# Reading an antibody interface on GroES, substitution by substitution

The surface covered by this antibody was a patch of strands and adjoining loops on GroES, the co-chaperonin of Coxiella burnetii. It combined a hydrophobic area with a charged border and stretches of exposed backbone. The binder was an Fv, a pair of heavy-chain and light-chain variable domains. All structures and effects on binding described here were computed predictions, not laboratory measurements.

Target sequence: MKIRPLHDRVVVRRLEEERTSAGGIVIPDSAAEKPSRGEVISVGPGKPLDNGEVRSLDVKVGDQILFGKYAGTEVKLAGDEYIVMREDDIMGVIEK

Starting design: VH: EVQLVQSGAEVKKPGSSVKVSCKASGYTSDLFFIHWVRQAPGQGLEWIGEIIMSNGYTKYNQKFKDRATLTVDKSTSTAYMELSSLRSEDTAVYYCAREVHRGGARRLAVWGQGTLVTVSS VL: DIQMTQSPSSVSASVGDRVTITCKASQSISKYLAWYQQKPGKSPKLLIYKVGNLASGVPSRFSDSGSGTDFTLTISSLQPEDFATYFCQQDFSRPLTFGGGTKVEIK

Co-folded model of the target and the binder:
Amino acid sequence: MKIRPLHDRVVVRRLEEERTSAGGIVIPDSAAEKPSRGEVISVGPGKPLDNGEVRSLDVKVGDQILFGKYAGTEVKLAGDEYIVMREDDIMGVIEK
Amino acid sequence: EVQLVQSGAEVKKPGSSVKVSCKASGYTSDLFFIHWVRQAPGQGLEWIGEIIMSNGYTKYNQKFKDRATLTVDKSTSTAYMELSSLRSEDTAVYYCAREVHRGGARRLAVWGQGTLVTVSS
Amino acid sequence: DIQMTQSPSSVSASVGDRVTITCKASQSISKYLAWYQQKPGKSPKLLIYKVGNLASGVPSRFSDSGSGTDFTLTISSLQPEDFATYFCQQDFSRPLTFGGGTKVEIK
Repeated sequence: MKIRPLHDRVVVRRLEEERTSAGGIVIPDSAAEKPSRGEVISVGPGKPLDNGEVRSLDVKVGDQILFGKYAGTEVKLAGDEYIVMREDDIMGVIEK
Repeated sequence: EVQLVQSGAEVKKPGSSVKVSCKASGYTSDLFFIHWVRQAPGQGLEWIGEIIMSNGYTKYNQKFKDRATLTVDKSTSTAYMELSSLRSEDTAVYYCAREVHRGGARRLAVWGQGTLVTVSS
Repeated sequence: DIQMTQSPSSVSASVGDRVTITCKASQSISKYLAWYQQKPGKSPKLLIYKVGNLASGVPSRFSDSGSGTDFTLTISSLQPEDFATYFCQQDFSRPLTFGGGTKVEIK
């Protein structure tokens, strides 16, 4: 089974909280729900515009991202776990 | 059920290139990583890099960045590792391995049988 | 790069012995460590991942422990099929790196 994300959708694999960026950013465990971290493994072609052109996504394969705990839809493919989400579900890209 | 079958042993001269294949069978998705790891005779294991089967995205060990090229052929479910400018110290068994990712944990759970590459005159 | 240091490089043991192998990371890798067994002429076989998680079909005499930088693989009662070389591997960051290996030999 193959999944090709449509439009501005991305396929993400979840990373554990304790993995930090090269910059040493640690997302603290707090009483409020903390955002999740992930790695982008596939991206859609982008969002179609009214003029027929397609706006490319602001994320690319290999980016590490922050997203809300409940963002996207969890998917299992051949026993491996992924999340399919829209670009708008992404809070940011973790920079080095 | 997933199996990785690699191409046969190769003997190469210094300065040449080698391309090792790794055919994946029994999988139901192409969103997984294939890793390449080598082992010189009597030595430990050394990670060369990784590639996503579905889109060919790669990440390399910096040591190999200028000489190694990872590719995929989705139509045949085959990953390839090419190493150029071969030297005698590149003599090793080259493995492909499938990464499994569940519950936030990654591991190299399925390994190919290995491909011996010998570099000598 | 995260350096993985294994000790000892070899150990001579008898069937039934308790064998302990250590692995030290040059920086914290939390619990993102895996152990592999390799017999001569064979591919590595995954034993344990993310400290404490036995791979399918691995006997319960294999266990590991640790977090941060110091990790231990234990074989509680060595069996004839356990004579092999063992490697640790960190899965915390790229590049993935392996320990130098520990050869477990029959005494």

Residues are numbered sequentially along each chain, not by an antibody convention. At the start, heavy-chain Leu31, Phe33 and Ile52 gathered around target Ile41, while the third heavy-chain loop, CDR-H3, reached target Arg13, Arg14 and Gly79 through Glu81. The light chain touched target Glu16 and Glu39. Each variant was made from, and compared with, the best design so far, called the incumbent.

## Light-chain Phe92 to His

Introducing light-chain Phe92 to His kept predicted affinity about the same. In CDR-L3, the phenylalanine had made no steady contact, whereas histidine hydrogen-bonded to target Glu17. Salt bridges appeared elsewhere, but heavy-chain Leu31 lost its packing against target Tyr82. The added polar contacts brought no net advantage, and the starting design remained the incumbent.

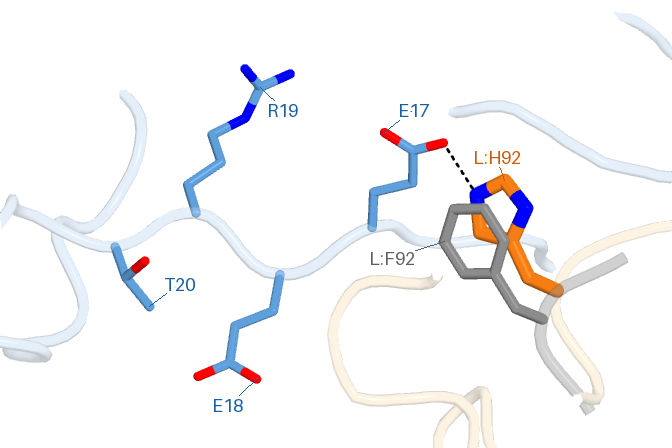
Light-chain Phe92 to His, with the old side chain in gray, the new one in orange, and target Glu17, Glu18, Arg19 and Thr20 in blue. Throughout, dashed lines are the polar contacts of just the one model drawn; the text counts only contacts that most of the models share.

## Heavy-chain Tyr57 to Glu and Gly104 to Gln

Pairing heavy-chain Tyr57 to Glu with Gly104 to Gln gave a large decline in predicted binding. Tyr57, in CDR-H2, had rested against target Val61 and Gly62, while Gly104 had grazed target Arg14, Glu16 and Glu81. The variant could not be placed reliably and was dropped. Replacing an aromatic ring with a charge, or crowding CDR-H3, might each have been responsible.

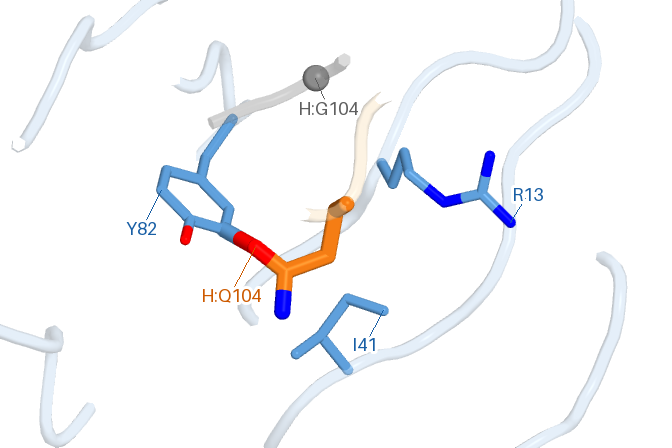
Heavy-chain Gly104 to Gln, with the old binder overlaid on the new pose and target Arg13, Ile41 and Tyr82 drawn.

## Heavy-chain Thr28 to Ile

Heavy-chain Thr28 to Ile left modelled binding essentially unchanged. Both versions of this CDR-H1 residue made the same main-chain hydrogen bond with target Met1. A bond between backbones needs no particular side chain, which probably explained the tolerance. The incumbent kept threonine.

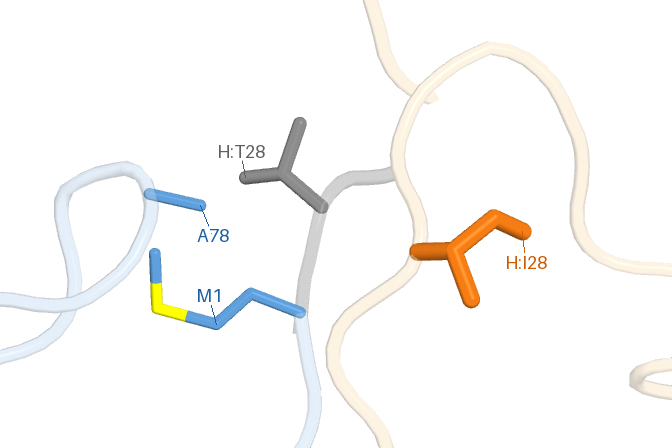
Heavy-chain Thr28 to Ile beside target Met1 and Ala78.

## Heavy-chain Arg106 to Pro

Putting proline in place of heavy-chain Arg106 roughly preserved predicted affinity. The arginine had lain against target Arg13, providing contact but bringing two positive charges together. Proline only brushed that residue, so relief from repulsion may have offset the lost packing. The substitution was not retained.

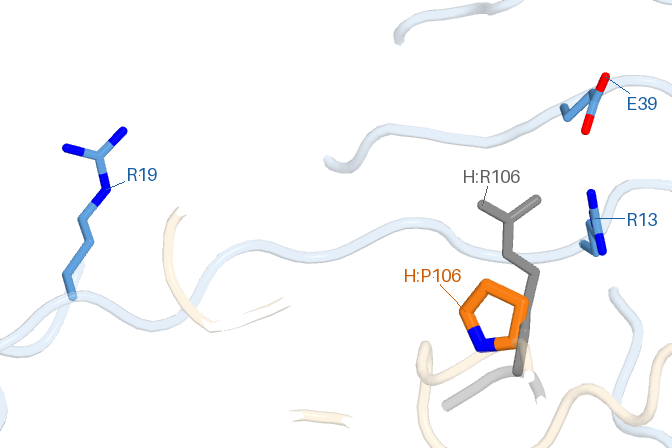
Heavy-chain Arg106 to Pro with target Arg13, Arg19 and Glu39.

## Heavy-chain Gly103 to Arg and light-chain Tyr32 to Ala

Heavy-chain Gly103 to Arg together with light-chain Tyr32 to Ala produced no real shift in computed binding. Arginine kept the backbone hydrogen bond that glycine had made to target Glu81. In CDR-L1, alanine gave up the tyrosine's contact with target Glu16, but heavy-chain Gly104 gained a main-chain bond to that residue, possibly compensating. Neither substitution was carried forward.

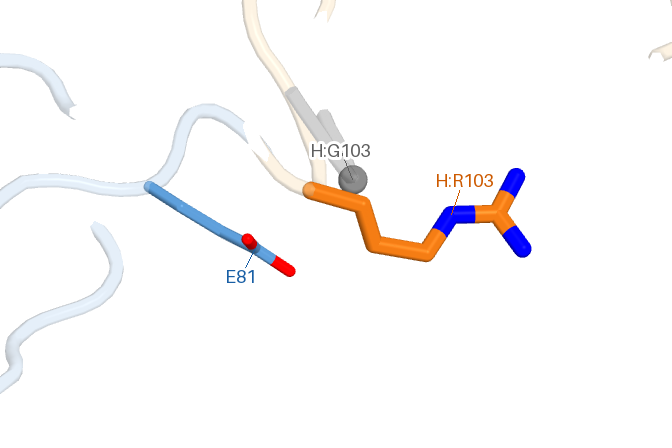
Heavy-chain Gly103 to Arg beside target Glu81.

## Heavy-chain Ile52 to Met

Heavy-chain Ile52 to Met weakened predicted binding. The CDR-H2 isoleucine had sat against target Ile41, and with methionine the complex had no dependable arrangement. Both side chains are hydrophobic, so the site may have preferred a compact, branched shape to a longer, flexible one. Isoleucine stayed.

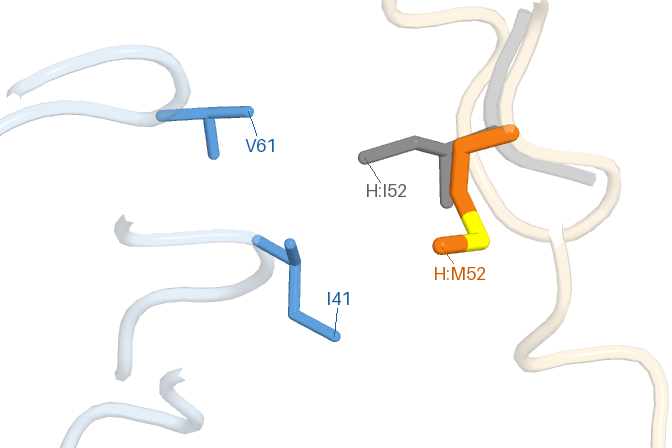
Heavy-chain Ile52 to Met with target Ile41 and Val61.

## Heavy-chain Arg102 to Ser

Introducing heavy-chain Arg102 to Ser raised predicted affinity. Arginine had touched target Gly79 and hydrogen-bonded to its backbone, whereas serine settled against target Glu81. Neighbouring heavy-chain His101 lost a bond to target Arg14 but gained packing with target Asp80 and Tyr82, and heavy-chain Leu31 reached target Val11. A smaller residue perhaps let CDR-H3 fit more closely, even beside acidic residues where arginine might have seemed the natural partner. This variant became the incumbent.

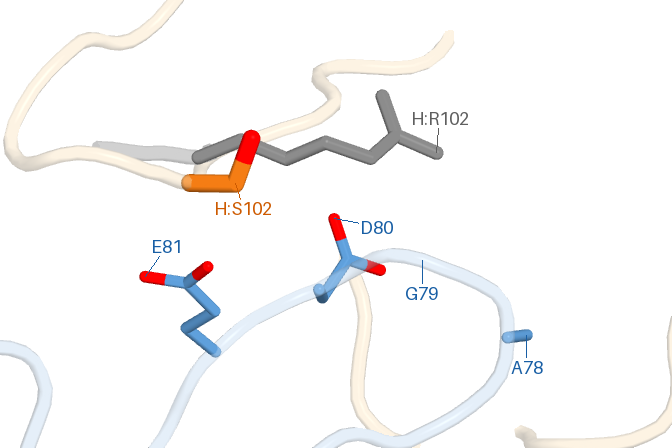
Heavy-chain Arg102 to Ser with target Ala78, Gly79, Asp80 and Glu81.

## Heavy-chain Leu31 to Ala and His101 to Tyr

Combining heavy-chain Leu31 to Ala with His101 to Tyr yielded little change in expected binding. Alanine lost the leucine's packing against target Val11, Ile41 and Tyr82, though its backbone still bonded to Tyr82. Tyrosine kept the histidine's main-chain bonds to target Asp80 and Glu81 and added a bond to the backbone of target Arg14, but no longer lay against Asp80 or Tyr82. The effects could have been small or could have cancelled, and the incumbent stood.

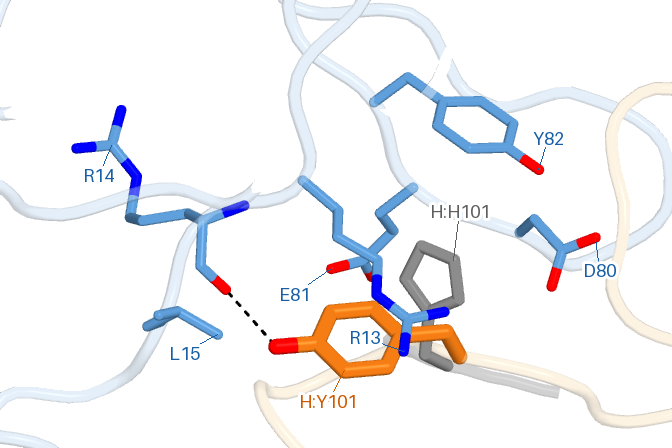
Heavy-chain His101 to Tyr with target Arg13 through Leu15 and Asp80 through Tyr82.

## Heavy-chain Ser102 to His

Heavy-chain Ser102 to His weakened modelled binding. Histidine retained the serine's contact with target Glu81 and even added a hydrogen bond to it, so the local contacts did not explain the loss. Serine had now outperformed both arginine and histidine, suggesting a preference for small size, and it was kept.

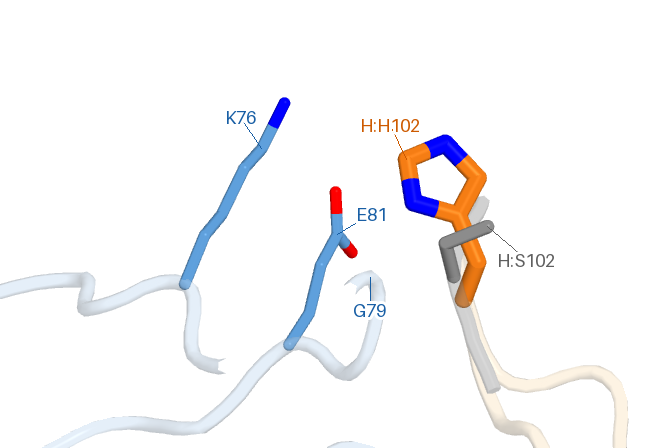
Heavy-chain Ser102 to His with target Lys76, Gly79 and Glu81.

## Light-chain Arg94 to Asn

Bringing light-chain Arg94 to Asn into the binder lowered its predicted affinity. This CDR-L3 arginine had formed a salt bridge with target Glu39, despite lying near positively charged target Arg13. Asparagine held no stable contact, and heavy-chain His101 lost part of its hold on target Asp80 through Tyr82. New salt bridges, including one from heavy-chain Lys59 to target Glu39, apparently did not make up the difference. The variant was set aside.

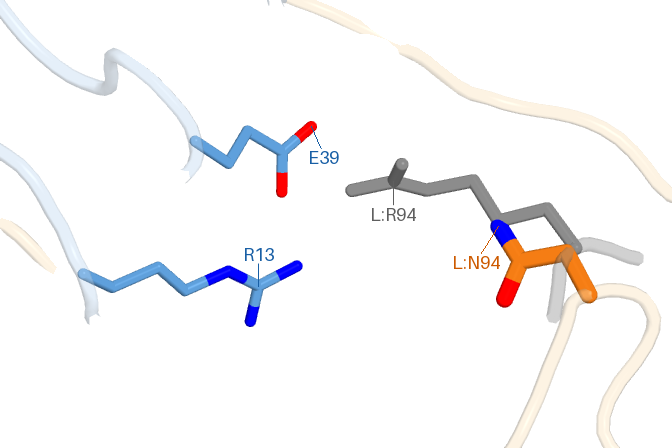
Light-chain Arg94 to Asn with target Arg13 and Glu39.

## Heavy-chain His101 to Lys and light-chain Ser30 to Tyr

With heavy-chain His101 to Lys and light-chain Ser30 to Tyr came a steep decline in predicted binding. The histidine had engaged target Arg13 and Asp80 through Tyr82, while the serine had only skimmed target Glu18. No trustworthy pose emerged, and the pair was discarded. Lysine lacked the ring shared by histidine and tyrosine and might have repelled target Arg13, but the added light-chain bulk could also have mattered.

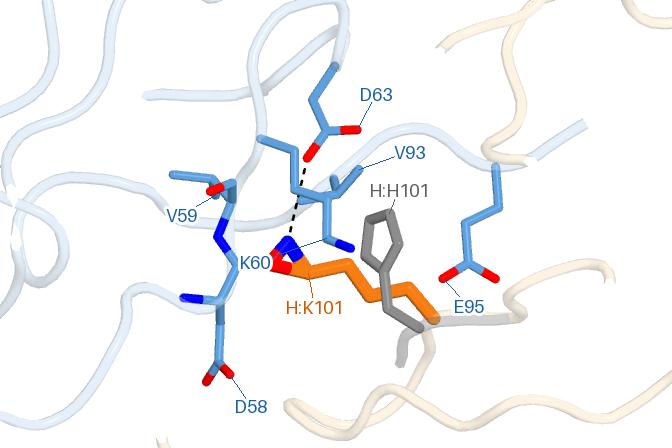
Heavy-chain His101 to Lys, with the old binder overlaid on the new pose and target Asp58, Val59, Lys60, Asp63, Val93 and Glu95 drawn.

## Heavy-chain Val100 to Arg and Gly104 to Thr

Heavy-chain Val100 to Arg and Gly104 to Thr together strengthened predicted binding. Valine had scarcely reached target Gly79 and Asp80, whereas the long, positive arginine formed a salt bridge with Asp80 and hydrogen-bonded to the backbone of target Ala78. Threonine lay along target Arg14, Leu15 and Glu16, where glycine had lacked a steady contact.

Either substitution, or both, could have supplied the gain. Elsewhere, heavy-chain Lys59 replaced light-chain Arg94 as the partner of target Glu39, so the original bridge was evidently dispensable in this setting. The variant became the incumbent.

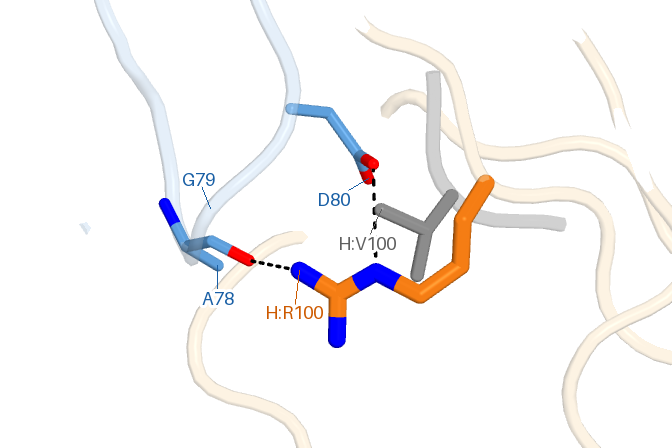
Heavy-chain Val100 to Arg with target Ala78, Gly79 and Asp80.

## Heavy-chain Leu31 to Asp and Ile52 to Tyr

Introducing heavy-chain Leu31 to Asp and Ile52 to Tyr sharply lowered computed affinity. The leucine had nestled against target Ile3, Ile41 and Tyr82, and the isoleucine had also met Ile41. The variant's placement was too uncertain to assign contacts. Burying a charge in this hydrophobic area, or forcing a large ring into it, could each have disrupted the fit. Neither was kept.

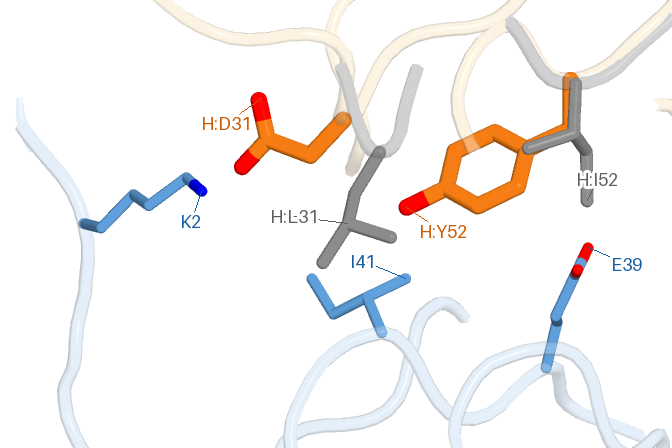
Heavy-chain Leu31 to Asp and Ile52 to Tyr, with the old binder overlaid on the new pose and target Lys2, Glu39 and Ile41 drawn.

## Light-chain Ser30 to Gly

Changing light-chain Ser30 to Gly gave a probable decline in predicted binding. In the incumbent, this CDR-L1 serine hydrogen-bonded to target Glu16. Glycine, having no hydroxyl, made no lasting contact, and light-chain Tyr32 lost its own bond to the same glutamate. Those losses plausibly accounted for any decline, and serine remained.

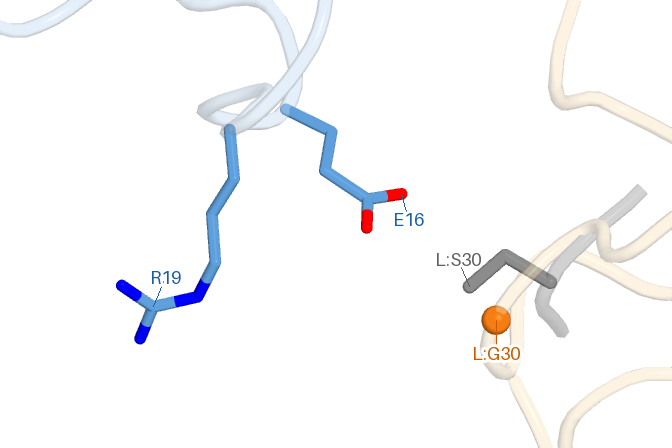
Light-chain Ser30 to Gly with target Glu16 and Arg19.

## Heavy-chain Phe32 to Gly

Heavy-chain Phe32 to Gly strengthened modelled binding. Both residues made only glancing contact with target Tyr82, so the position's own contacts offered no explanation. Elsewhere, heavy-chain Asp30 gained a hydrogen bond to the backbone of target Ile3, heavy-chain Asn55 met target Val61, and the backbone of heavy-chain framework residue Lys74 bonded to target Lys2. Heavy-chain Leu31 lost its bond to target Tyr82. Glycine's flexibility may have let CDR-H1 settle against the target's amino terminus. This variant became the incumbent.

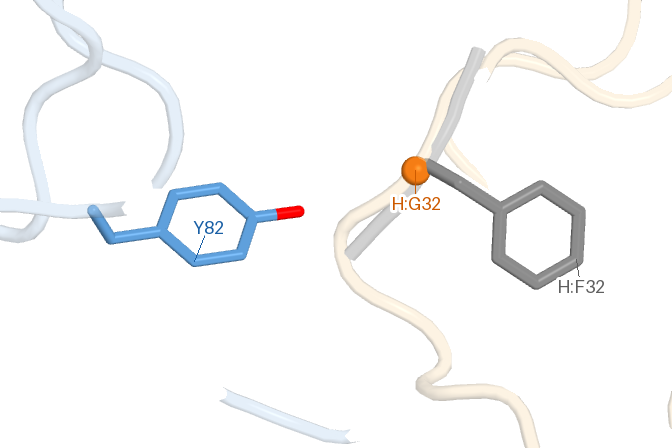
Heavy-chain Phe32 to Gly beside target Tyr82.

## Heavy-chain Asp30 to Asn

Introducing heavy-chain Asp30 to Asn greatly lowered predicted affinity. Aspartate had shared a main-chain bond with target Met1, leaned against target Lys2 and bonded to the backbone of target Ile3. With asparagine, no convincing pose was found. The two residues are nearly the same size, so the negative charge, or the ability to accept hydrogen bonds at both side-chain oxygens, probably mattered here. Aspartate was retained.

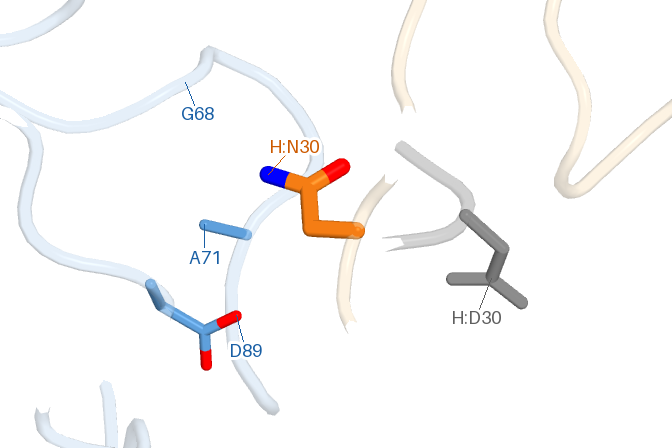
Heavy-chain Asp30 to Asn, with the old binder overlaid on the new pose and target Gly68, Ala71 and Asp89 drawn.

## Heavy-chain Thr28 to Val and Thr104 to Arg

Heavy-chain Thr28 to Val with Thr104 to Arg brought a decline in expected binding. Valine preserved the backbone bond to target Met1. Arginine kept the contacts with target Leu15 and Glu16 and bonded to the Leu15 backbone, but lost touch with target Arg14. Heavy-chain His101 and Ser102 also gave up contacts along target Asp80 and Glu81. The earlier tolerance of isoleucine at heavy-chain position 28 made arginine the likelier cause, although it was not tested alone. The incumbent stood.

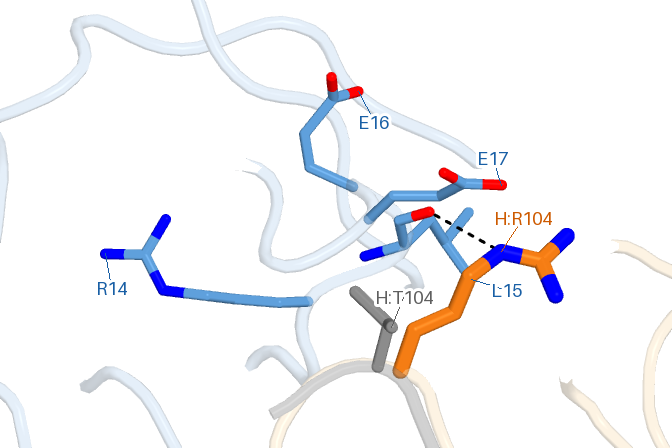
Heavy-chain Thr104 to Arg with target Arg14, Leu15, Glu16 and Glu17.

## Heavy-chain Ser29 to Ile and Leu31 to Met

Heavy-chain Ser29 to Ile and Leu31 to Met severely weakened predicted binding. Serine had rested on target Met1, whereas isoleucine merely grazed target Lys2. Methionine exchanged the leucine's contacts with target Ile3 and Tyr82 for target Lys2, Val11 and Ile41. Heavy-chain Thr28 and Asp30 both lost their main-chain bonds to target Met1, suggesting that the pair had displaced CDR-H1. Neither substitution was adopted.

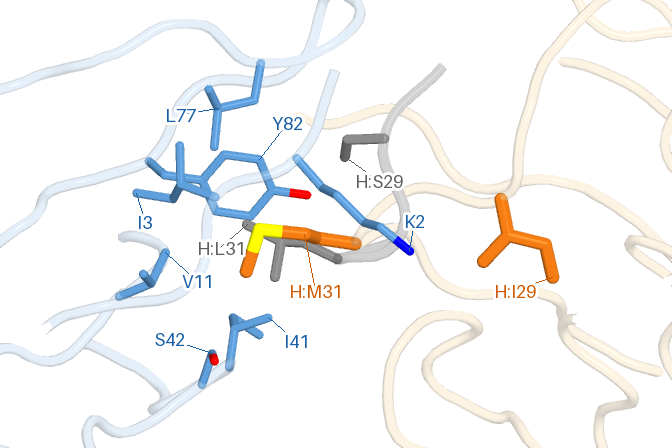
Heavy-chain Ser29 to Ile and Leu31 to Met with target Lys2, Ile3, Val11, Ile41, Ser42, Leu77 and Tyr82.

## The resulting design

The best design overall carried heavy-chain Phe32 to Gly, Val100 to Arg, Arg102 to Ser and Gly104 to Thr, with an unchanged light chain. Its predicted binding was far better than that of the start, and its interface was modelled with confidence.

Final design: VH: EVQLVQSGAEVKKPGSSVKVSCKASGYTSDLGFIHWVRQAPGQGLEWIGEIIMSNGYTKYNQKFKDRATLTVDKSTSTAYMELSSLRSEDTAVYYCARERHSGTARRLAVWGQGTLVTVSS VL: DIQMTQSPSSVSASVGDRVTITCKASQSISKYLAWYQQKPGKSPKLLIYKVGNLASGVPSRFSDSGSGTDFTLTISSLQPEDFATYFCQQDFSRPLTFGGGTKVEIK

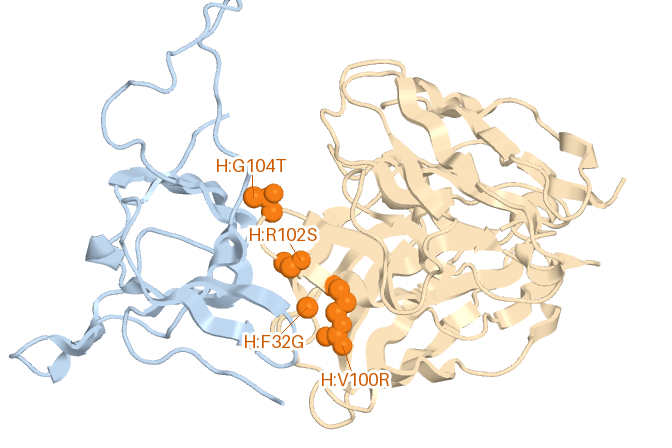
The whole final complex, with the target in pale blue, the binder in pale orange and the side chains that differ from the start as orange spheres.

## What this target wanted from a binder

The predictions favored an interface carried by the heavy chain. At target Met1 through Ile3, they favored backbone pairing with CDR-H1, an acidic side chain at heavy-chain position 30 and glycine at 32. Across target Ile3, Ile41, Val61 and Tyr82, the preferred design used hydrophobic and aromatic heavy-chain residues: Leu31, Phe33, Ile52 and Tyr57.

Along target Ala78 through Tyr82 and Arg14 through Glu16, the favored CDR-H3 had heavy-chain Arg98 and Arg100 facing target Asp80, a ring at heavy-chain position 101, a small serine at 102 and threonine at 104, although Arg100 and Thr104 were only introduced together. Light-chain hydrogen bonds to target Glu16 probably helped, while heavy-chain positions 28, 103 and 106 tolerated the replacements tried.

The predictions argued against asparagine at heavy-chain position 30, methionine at 52 and bulk at 102, and against asparagine at light-chain position 94. With less certainty, because the substitutions came in pairs, they also disfavored new charges on the hydrophobic area, lysine at heavy-chain position 101, long side chains at 104, and changes that pulled CDR-H1 off the backbone of target Met1.